# A nanobody against copper resistance protein C

The target, copper resistance protein C from Methylococcales: MKFNFHKIVLSLVMLSPLMAIHQLHAEGVLLAGQPQDNAVINNFDGKISLSFSGNVSERTPSLLVVDSKGTRVDNKDVTLEIGPRSKLMATTPKLSAGAYVIRYRVVTEDGLIVSGIRRFTIKN

The starting nanobody: EVQLLESGGGLVQAGDSLRLSCAASGRTSIIYKMGWFRQAPGKEREFVAAIRWSDGNTYYADSVKGRFTISRDNAKNTVYLQMNSLKPEDTAIYYCAANPYIEVDFRYESDRIKYWGQGTQVTVSS

Computed backbone of the complex, before any changes:
Amino acid sequence: MKFNFHKIVLSLVMLSPLMAIHQLHAEGVLLAGQPQDNAVINNFDGKISLSFSGNVSERTPSLLVVDSKGTRVDNKDVTLEIGPRSKLMATTPKLSAGAYVIRYRVVTEDGLIVSGIRRFTIKN
Amino acid sequence: EVQLLESGGGLVQAGDSLRLSCAASGRTSIIYKMGWFRQAPGKEREFVAAIRWSDGNTYYADSVKGRFTISRDNAKNTVYLQMNSLKPEDTAIYYCAANPYIEVDFRYESDRIKYWGQGTQVTVSS
């Protein structure tokens, strides 16, 4: 008997029911972003990108970058690219060293609010 | 890159109808909103109508509500402006506009609109 045979079979069975349930509820989940959450960056290129697992509504999306004083520092140029993995994108000017927070909110096609924060730090 | 090509302008009489078209080409997946502006001789360019790309939600200037209709053909990446009950005051160069930025208000922030067509003349004689 192969060492991992029962693990593989159990994983596939357990994953299939969970994947079906999560497919019903997982649309619009934040999948990835640049900067990564809690990233420490020496040479920040001023580009923000957040990718979501499915379509999000064009109604009321938002993305802001704030500094440690709570001041908005992004260029107010947020775009939404619709697709199987929707993207919010924005830019910043050159930012000084310090701590920053990305605040985002989107609404899924079925009306669920997906919001959160991501942190990053720019080093000198 | 997005390119916009207007068509359908011309000379008509007051009370007539005219349909403008604007075909978008290039990287059209980034378009959030499209719309129409107009500029009469000696006047500032003014907002006419806009449509949100994905859901077709529409917005109109007060001066054209009930007379003008903006619509979209998804298959052709084209927006239309149906202009009914035309008046001499509707005489202008009509510009197509497209924008990727979600926070831009076409009515007050036209300077932040990224893509413009070259315009098509509409002349309404009395």
């Amino acid at each position: 008997m192969k060492f991992n045979f029962h693990k593989i079979v159990l994983s596939l069975v357990m994953l299939s029911p969970l994947m079906a349930i999560h497919q019903l509820h997982a649309e619009g989940v934040l999948l990835a972003g640049q900067p990564q959450d809690n990233a420490v960056i020496n040479n920040f290129d001023g580009k923000i990108s957040l990718s979501f697992s499915g379509n999000v509504s064009e109604r009321t999306p938002s993305l802001l970058v704030v500094d440690s004083k709570g001041t908005r520092v992004d260029n107010k140029d947020v775009t939404l690219e619709i697709g199987p993995r929707s993207k919010l994108m924005a830019t910043t000017p050159k930012l000084s060293a310090g701590a920053y927070v990305i605040r985002y909110r989107v609404v899924t096609e079925d009306g669920l609010i997906v919001s959160g924060i991501r942190r990053f730090t720019i080093k000198n | 890159e997005v390119q916009l090509l207007e068509s359908g302008g011309g000379l008509v009489q007051a009370g007539d109808s005219l349909r403008l078209s604007c075909a978008a080409s290039g990287r059209t997946s980034i378009i959030y909103k499209m719309g129409w502006f107009r500029q009469a001789p000696g006047k500032e360019r003014e907002f006419v109508a806009a449509i949100r790309w994905s859901d077709g939600n529409t917005y109109y200037a007060d001066s054209v509500k009930g007379r003008f209709t903006i619509s979209r053909d998804n298959a052709k990446n084209t927006v239309y402006l149906q202009m009914n009950s035309l008046k001499p005051e509707d005489t202008a160069i009509y510009y197509c506009a497209a924008n990727p930025y979600i926070e831009v208000d076409f009515r007050y922030e036209s300077d932040r609109i990224k893509y413009w067509g070259q315009g098509t003349q509409v002349t309404v004689s009395s």

The site lay on the target's strand residues L63, T79 to E81 and M89, and its loop residues E58, R59, P61, R72, D74 to V78 and I82. Both chains are numbered sequentially, without an antibody numbering scheme. All structures and binding changes came from a computational model that judged predicted interfaces, and none was measured. Each step changed the incumbent, the best design up to that point.

## The binder's three CDR loops

The starting design could not be placed reliably on the target, so its residues had no known partners. The first step made S29N and Y32R in CDR1, S54Y in CDR2 and E103Q in CDR3. Together they were a predicted loss for binding. The variant could not be placed either, leaving no contacts to explain why.

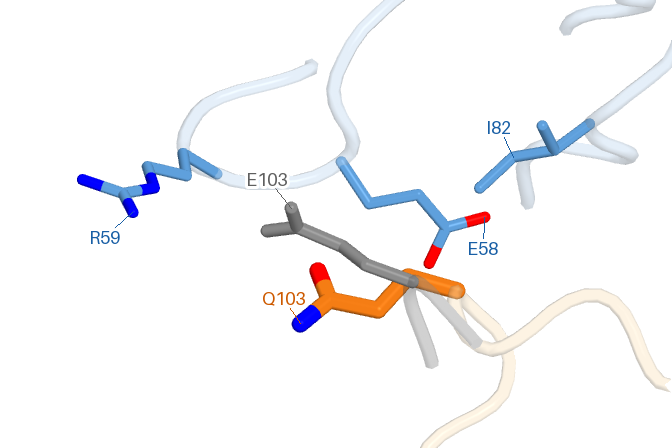
E103Q with target E58, R59 and I82, showing the old side chain in gray, the new in orange and the target's residues in blue. Here and below, any dashes link polar atoms that lie close in one sampled model; the text counts only contacts that most of the models share.

Next came P100N and I102V, which freed the CDR3 backbone and trimmed a hydrophobic side chain. Against the target, this variant was modelled to perform worse than the incumbent. Its position remained uncertain.

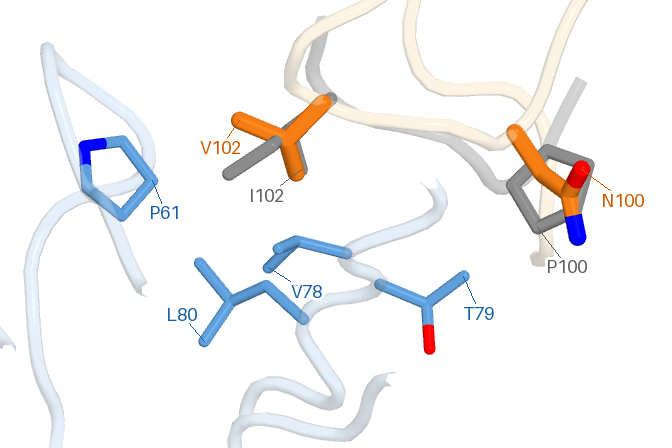
P100N and I102V with target P61 and V78 to L80.

I102V was then paired with Y32H, a smaller, more polar ring in CDR1. If tested, the pair was expected to come out behind the incumbent. Again no dependable interface emerged.

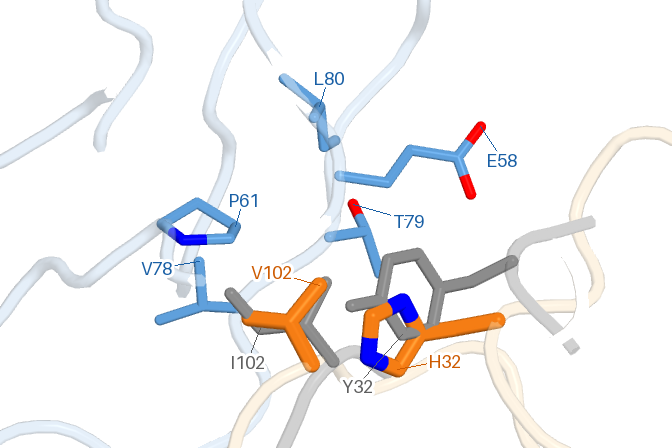
Y32H and I102V with target E58, P61 and V78 to L80.

S54N put an amide in CDR2, while R112P removed a positive charge from CDR3. With these adopted, the target was predicted to be held more weakly. The cause was unclear.

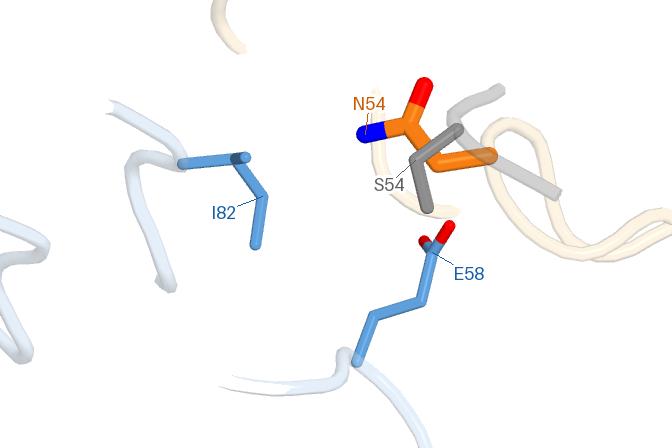
S54N with target E58 and I82.

Y32W and I102W brought large aromatic rings into CDR1 and CDR3. They were a computed loss for binding, and the extra bulk produced no settled binding mode.

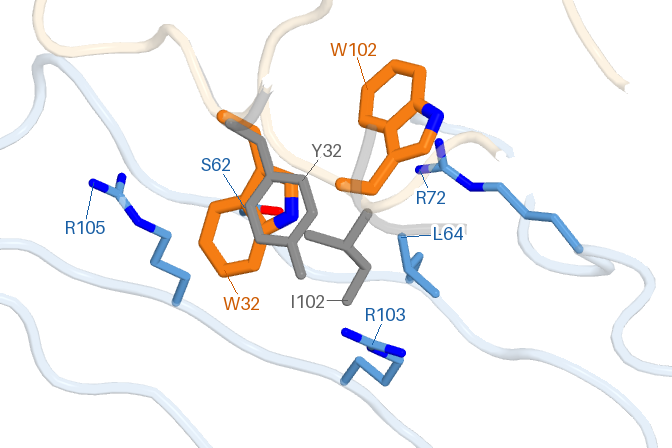
Y32W and I102W with target S62, L64, R72, R103 and R105.

P100L and I102R gave CDR3 a leucine and a positive charge. The model had this variant performing worse than the incumbent, still without a trustworthy placement.

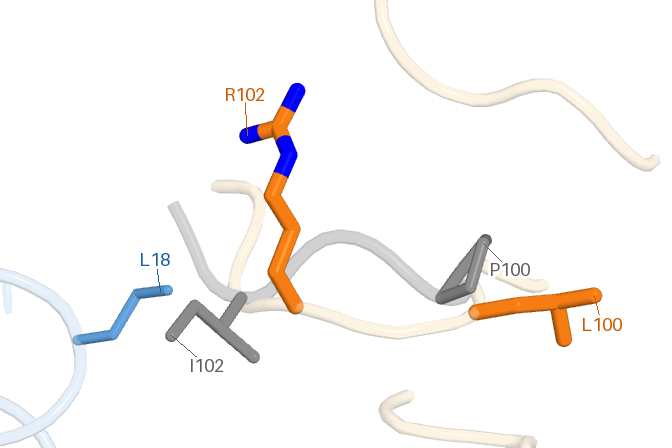
P100L and I102R with target L18.

S29D and S54N replaced serines with an acid and an amide. In a test, they were expected to come out about level with the incumbent. The complex stayed unresolved, and the starting design was kept.

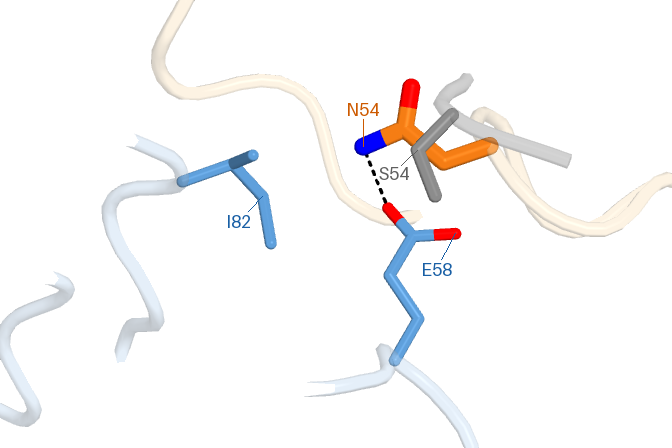
S54N with target E58 and I82.

R52S shortened and neutralized a CDR2 side chain, and F106I removed a ring from CDR3. With both adopted, the target was predicted to be held more tightly, and this became the incumbent. A credible interface appeared, yet neither new residue touched the target steadily. The effect was perhaps indirect, through the shape of the loops.

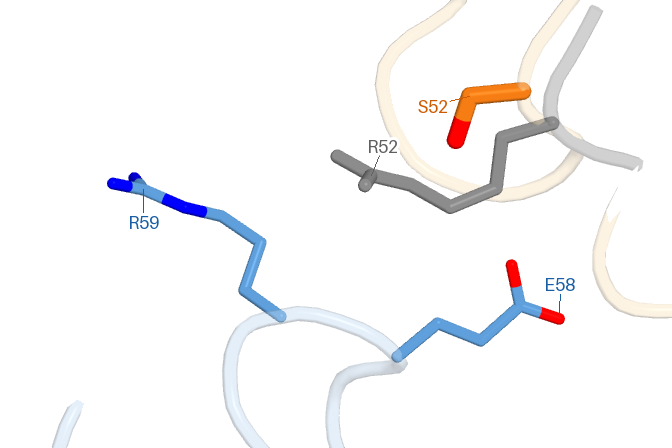
R52S with target E58 and R59.

## Around the target's E58, R59 and T79 to I82

The next changes were K33T and W53R. Binder K33 had no lasting target contact, while W53 lay against target E58. The pair was a predicted gain for binding and was carried forward. T33 stayed clear, but R53 formed a salt bridge with target E58 and packed against both it and I82. Binder Y32 gained a hydrogen bond to the E58 backbone, and binder I30 moved from target E81 to T79. Giving an acidic residue a positive partner probably helped, though W53R was never tried alone.

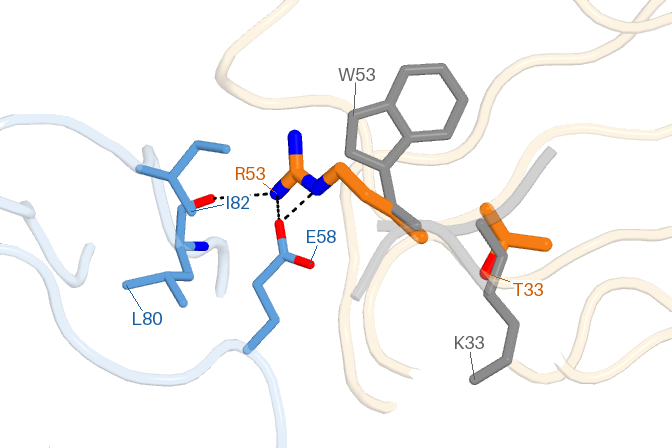
W53R and K33T with target E58, L80 and I82.

S29P and D55K followed. Binder S29 had hydrogen-bonded to target E81 and, backbone to backbone, to I82, while binder D55 grazed target R59. This variant was computed to perform worse than the incumbent. P29 rested on target T79 without those bonds, and K55 made no steady contact. Binder R27 lost its salt bridge to target E81, and R53 left I82. Binder T28 settled on target E81, while I30 exchanged T79 for packing and a backbone bond with L80. Lysine may have been unwelcome near the positive R59, but the CDR1 rearrangement clouded the cause.

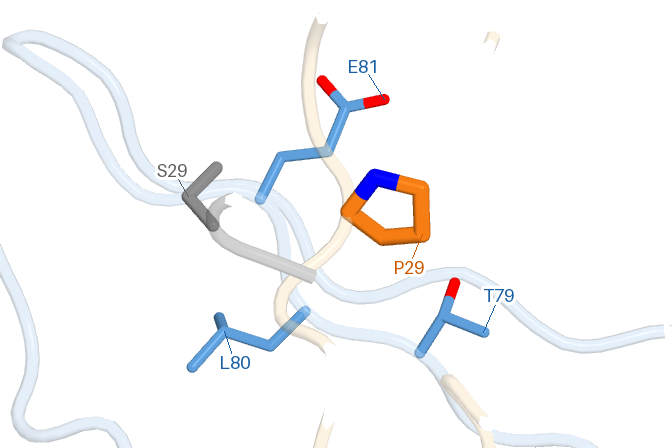
S29P with target T79, L80 and E81.

Another step combined R27Y, S54P, G56D and Y101L. Binder R27 had a salt bridge with target E81, and S54 lay on target E58, hydrogen-bonding through the backbone. G56 had no steady partner, and Y101 covered target D77 and T79. If tested, the combination was expected to come out far ahead, so it became the incumbent.

Y27 and D56 made no stable contact, P54 packed on target E58 and R59, and L101 kept only D77. Binder S29 gave up its hydrogen bonds, while I30 left target T79, packed on L80 and I82, and made a backbone bond with L80. Better hydrophobic packing and a stiffer CDR2 may have outweighed the lost polar contacts, but no single change could be credited.

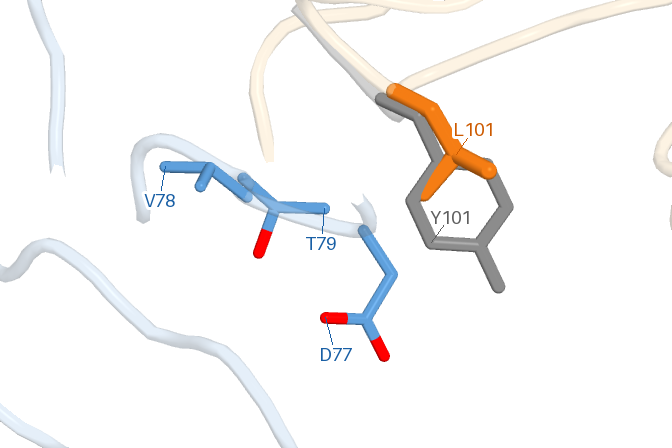
Y101L with target D77, V78 and T79.

S29I, I30W, P54H and L101M came next. Binder S29 only brushed target T79 to I82 and M89, while I30 packed on E58, L80 and I82. P54 lay on target E58 and R59, and L101 on D77. With these changes, the target was predicted to be held far more weakly, and the binder could no longer be placed. Larger side chains may have crowded a close fit.

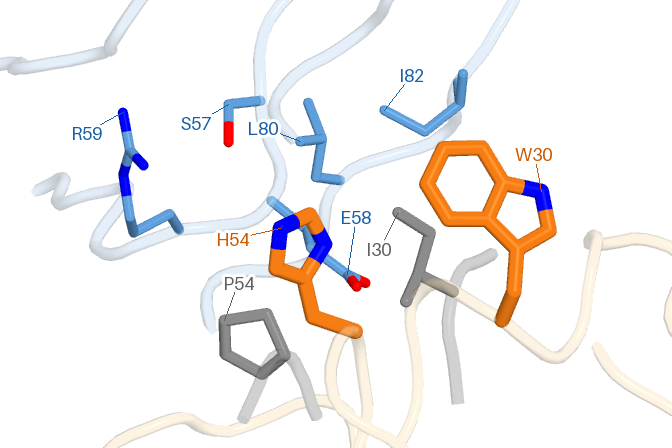
I30W and P54H with target S57 to R59, L80 and I82.

## CDR3 and the target's R72 to D77

L101N and E103D altered neighbouring parts of CDR3. Binder L101 rested on target D77, while E103 formed a salt bridge with R72 and packed on K76, close to the like-charged D74. The pair was a large predicted loss for binding. N101 kept target D77 and added a hydrogen bond to the K76 backbone, and binder R112 packed on K76. D103, however, only skimmed target R72 and K76 to V78. Aspartate, one carbon shorter, probably could not reach far enough for the salt bridge, though L101N may have contributed.

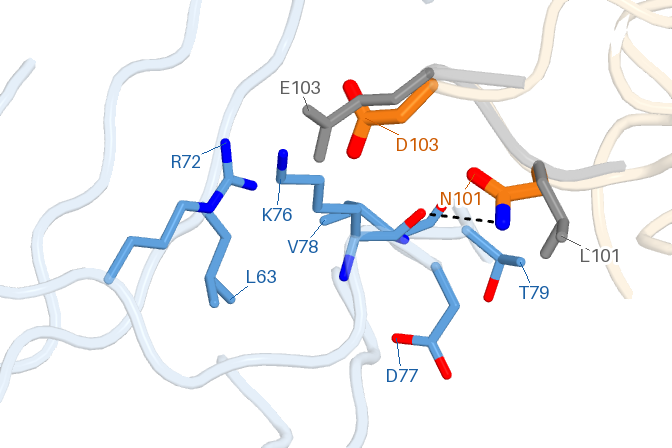
L101N and E103D with target L63, R72 and K76 to T79.

## Across the contact face

Y27L and S29V changed CDR1, where Y27 had no steady partner and S29 touched the target only lightly. The variant was modelled to perform far worse than the incumbent, and had no reliable placement. Such slight contacts did not explain this, so these positions may have mattered for loop shape.

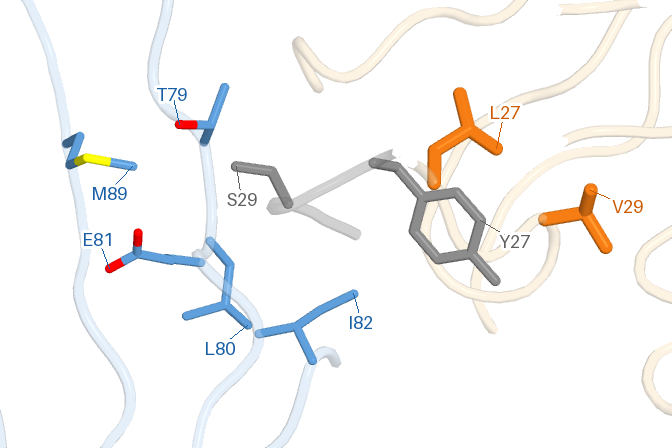
Y27L and S29V with target T79 to I82 and M89.

I30R, P54S, I102V and D105E spanned all three loops. Binder I30 held target E58, L80 and I82, and P54 held E58 and R59. I102 packed on target P61, V78 and T79, with a backbone bond to V78, while D105 had no steady contact. In a test, this variant was expected to fall far behind the incumbent. No dependable interface remained. A charge at position 30 and a smaller residue at 102 could each have spoiled hydrophobic packing.

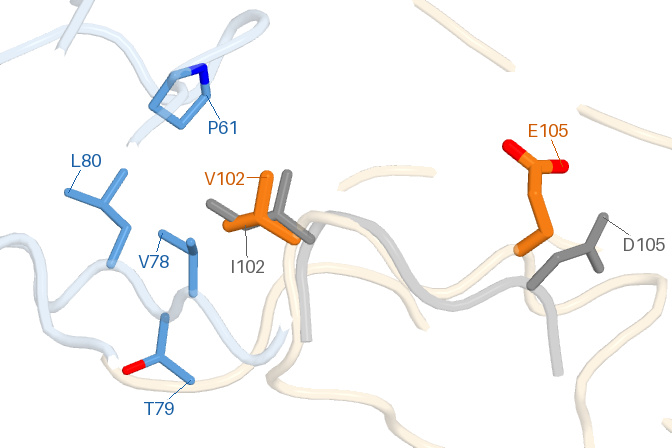
I102V and D105E with target P61 and V78 to L80.

S29D and P54I replaced the lightly touching serine and the proline lying on target E58 and R59. With both adopted, the target was predicted to be held far more weakly. The model could not place the variant. Aspartate may have been repelled by target E81, or CDR2 may have come to depend on proline's rigidity.

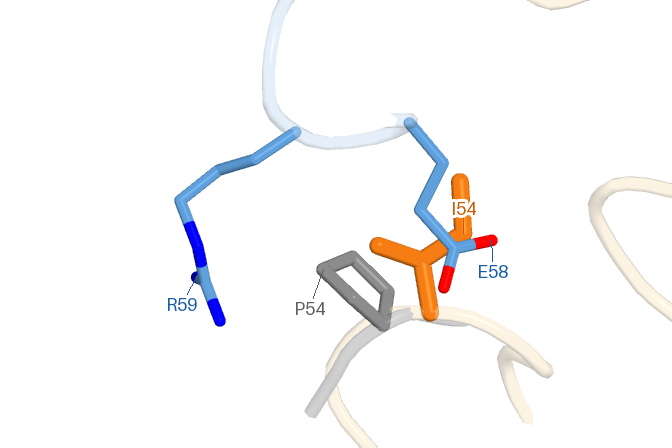
P54I with target E58 and R59.

Y27F, R53Y, P100Y and R112I were tried together. Binder Y27 had no steady partner, R53 formed the salt bridge with target E58, P100 packed on T79, and R112 hydrogen-bonded to the backbone of N75 and K76. The set was a large computed loss for binding, leaving no credible placement. Removing both arginines' polar contacts was a plausible cause, though not an isolated one.

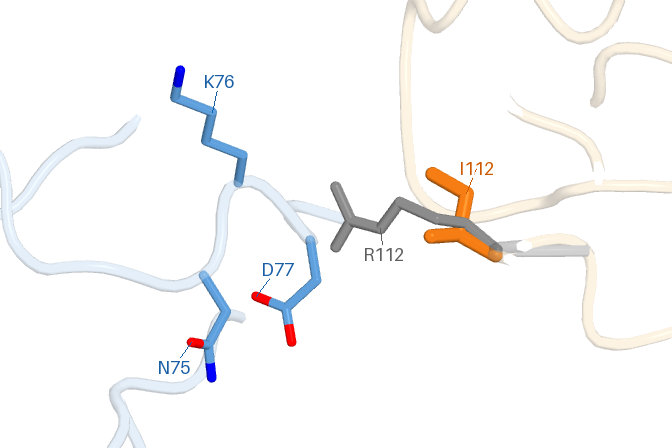
R112I with target N75, K76 and D77.

## The whole interface

The best design carried R27Y, K33T, R52S, W53R, S54P, G56D, Y101L and F106I. It was predicted to bind far better than the start, through a confidently modelled interface.

Its sequence: EVQLLESGGGLVQAGDSLRLSCAASGYTSIIYTMGWFRQAPGKEREFVAAISRPDDNTYYADSVKGRFTISRDNAKNTVYLQMNSLKPEDTAIYYCAANPLIEVDIRYESDRIKYWGQGTQVTVSS

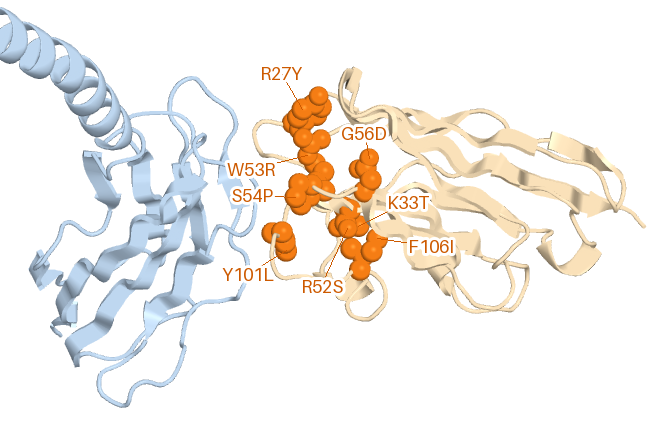
The whole complex, with the target pale blue, the binder pale orange and side chains that differ from the start as orange spheres.

## What the target wants from a binder

The predictions favored medium-sized hydrophobic side chains at binder I30, against target L80 and I82, and at I102, against P61, V78 and T79. Backbone hydrogen bonds joined binder T28, I30 and I102 to target I82, L80 and V78, respectively. Binder P100 and L101 added packing on target T79 and D77.

Around this core, they favored complementary charges with enough reach: binder R53 for target E58, D55 for R59, and E103 for R72. Binder P54 packed on target E58 and R59, while Y32 and R112 hydrogen-bonded to the target backbone at E58 and at N75 and K76.

Since changes always came in groups, the warnings are tentative. The predictions argued against bulk or charge at binder positions 30 and 102, lysine at 55, a shorter acid at 103, and removing the arginines at 53 and 112. They also favored keeping P54 once in place, and S29 despite its faint contact.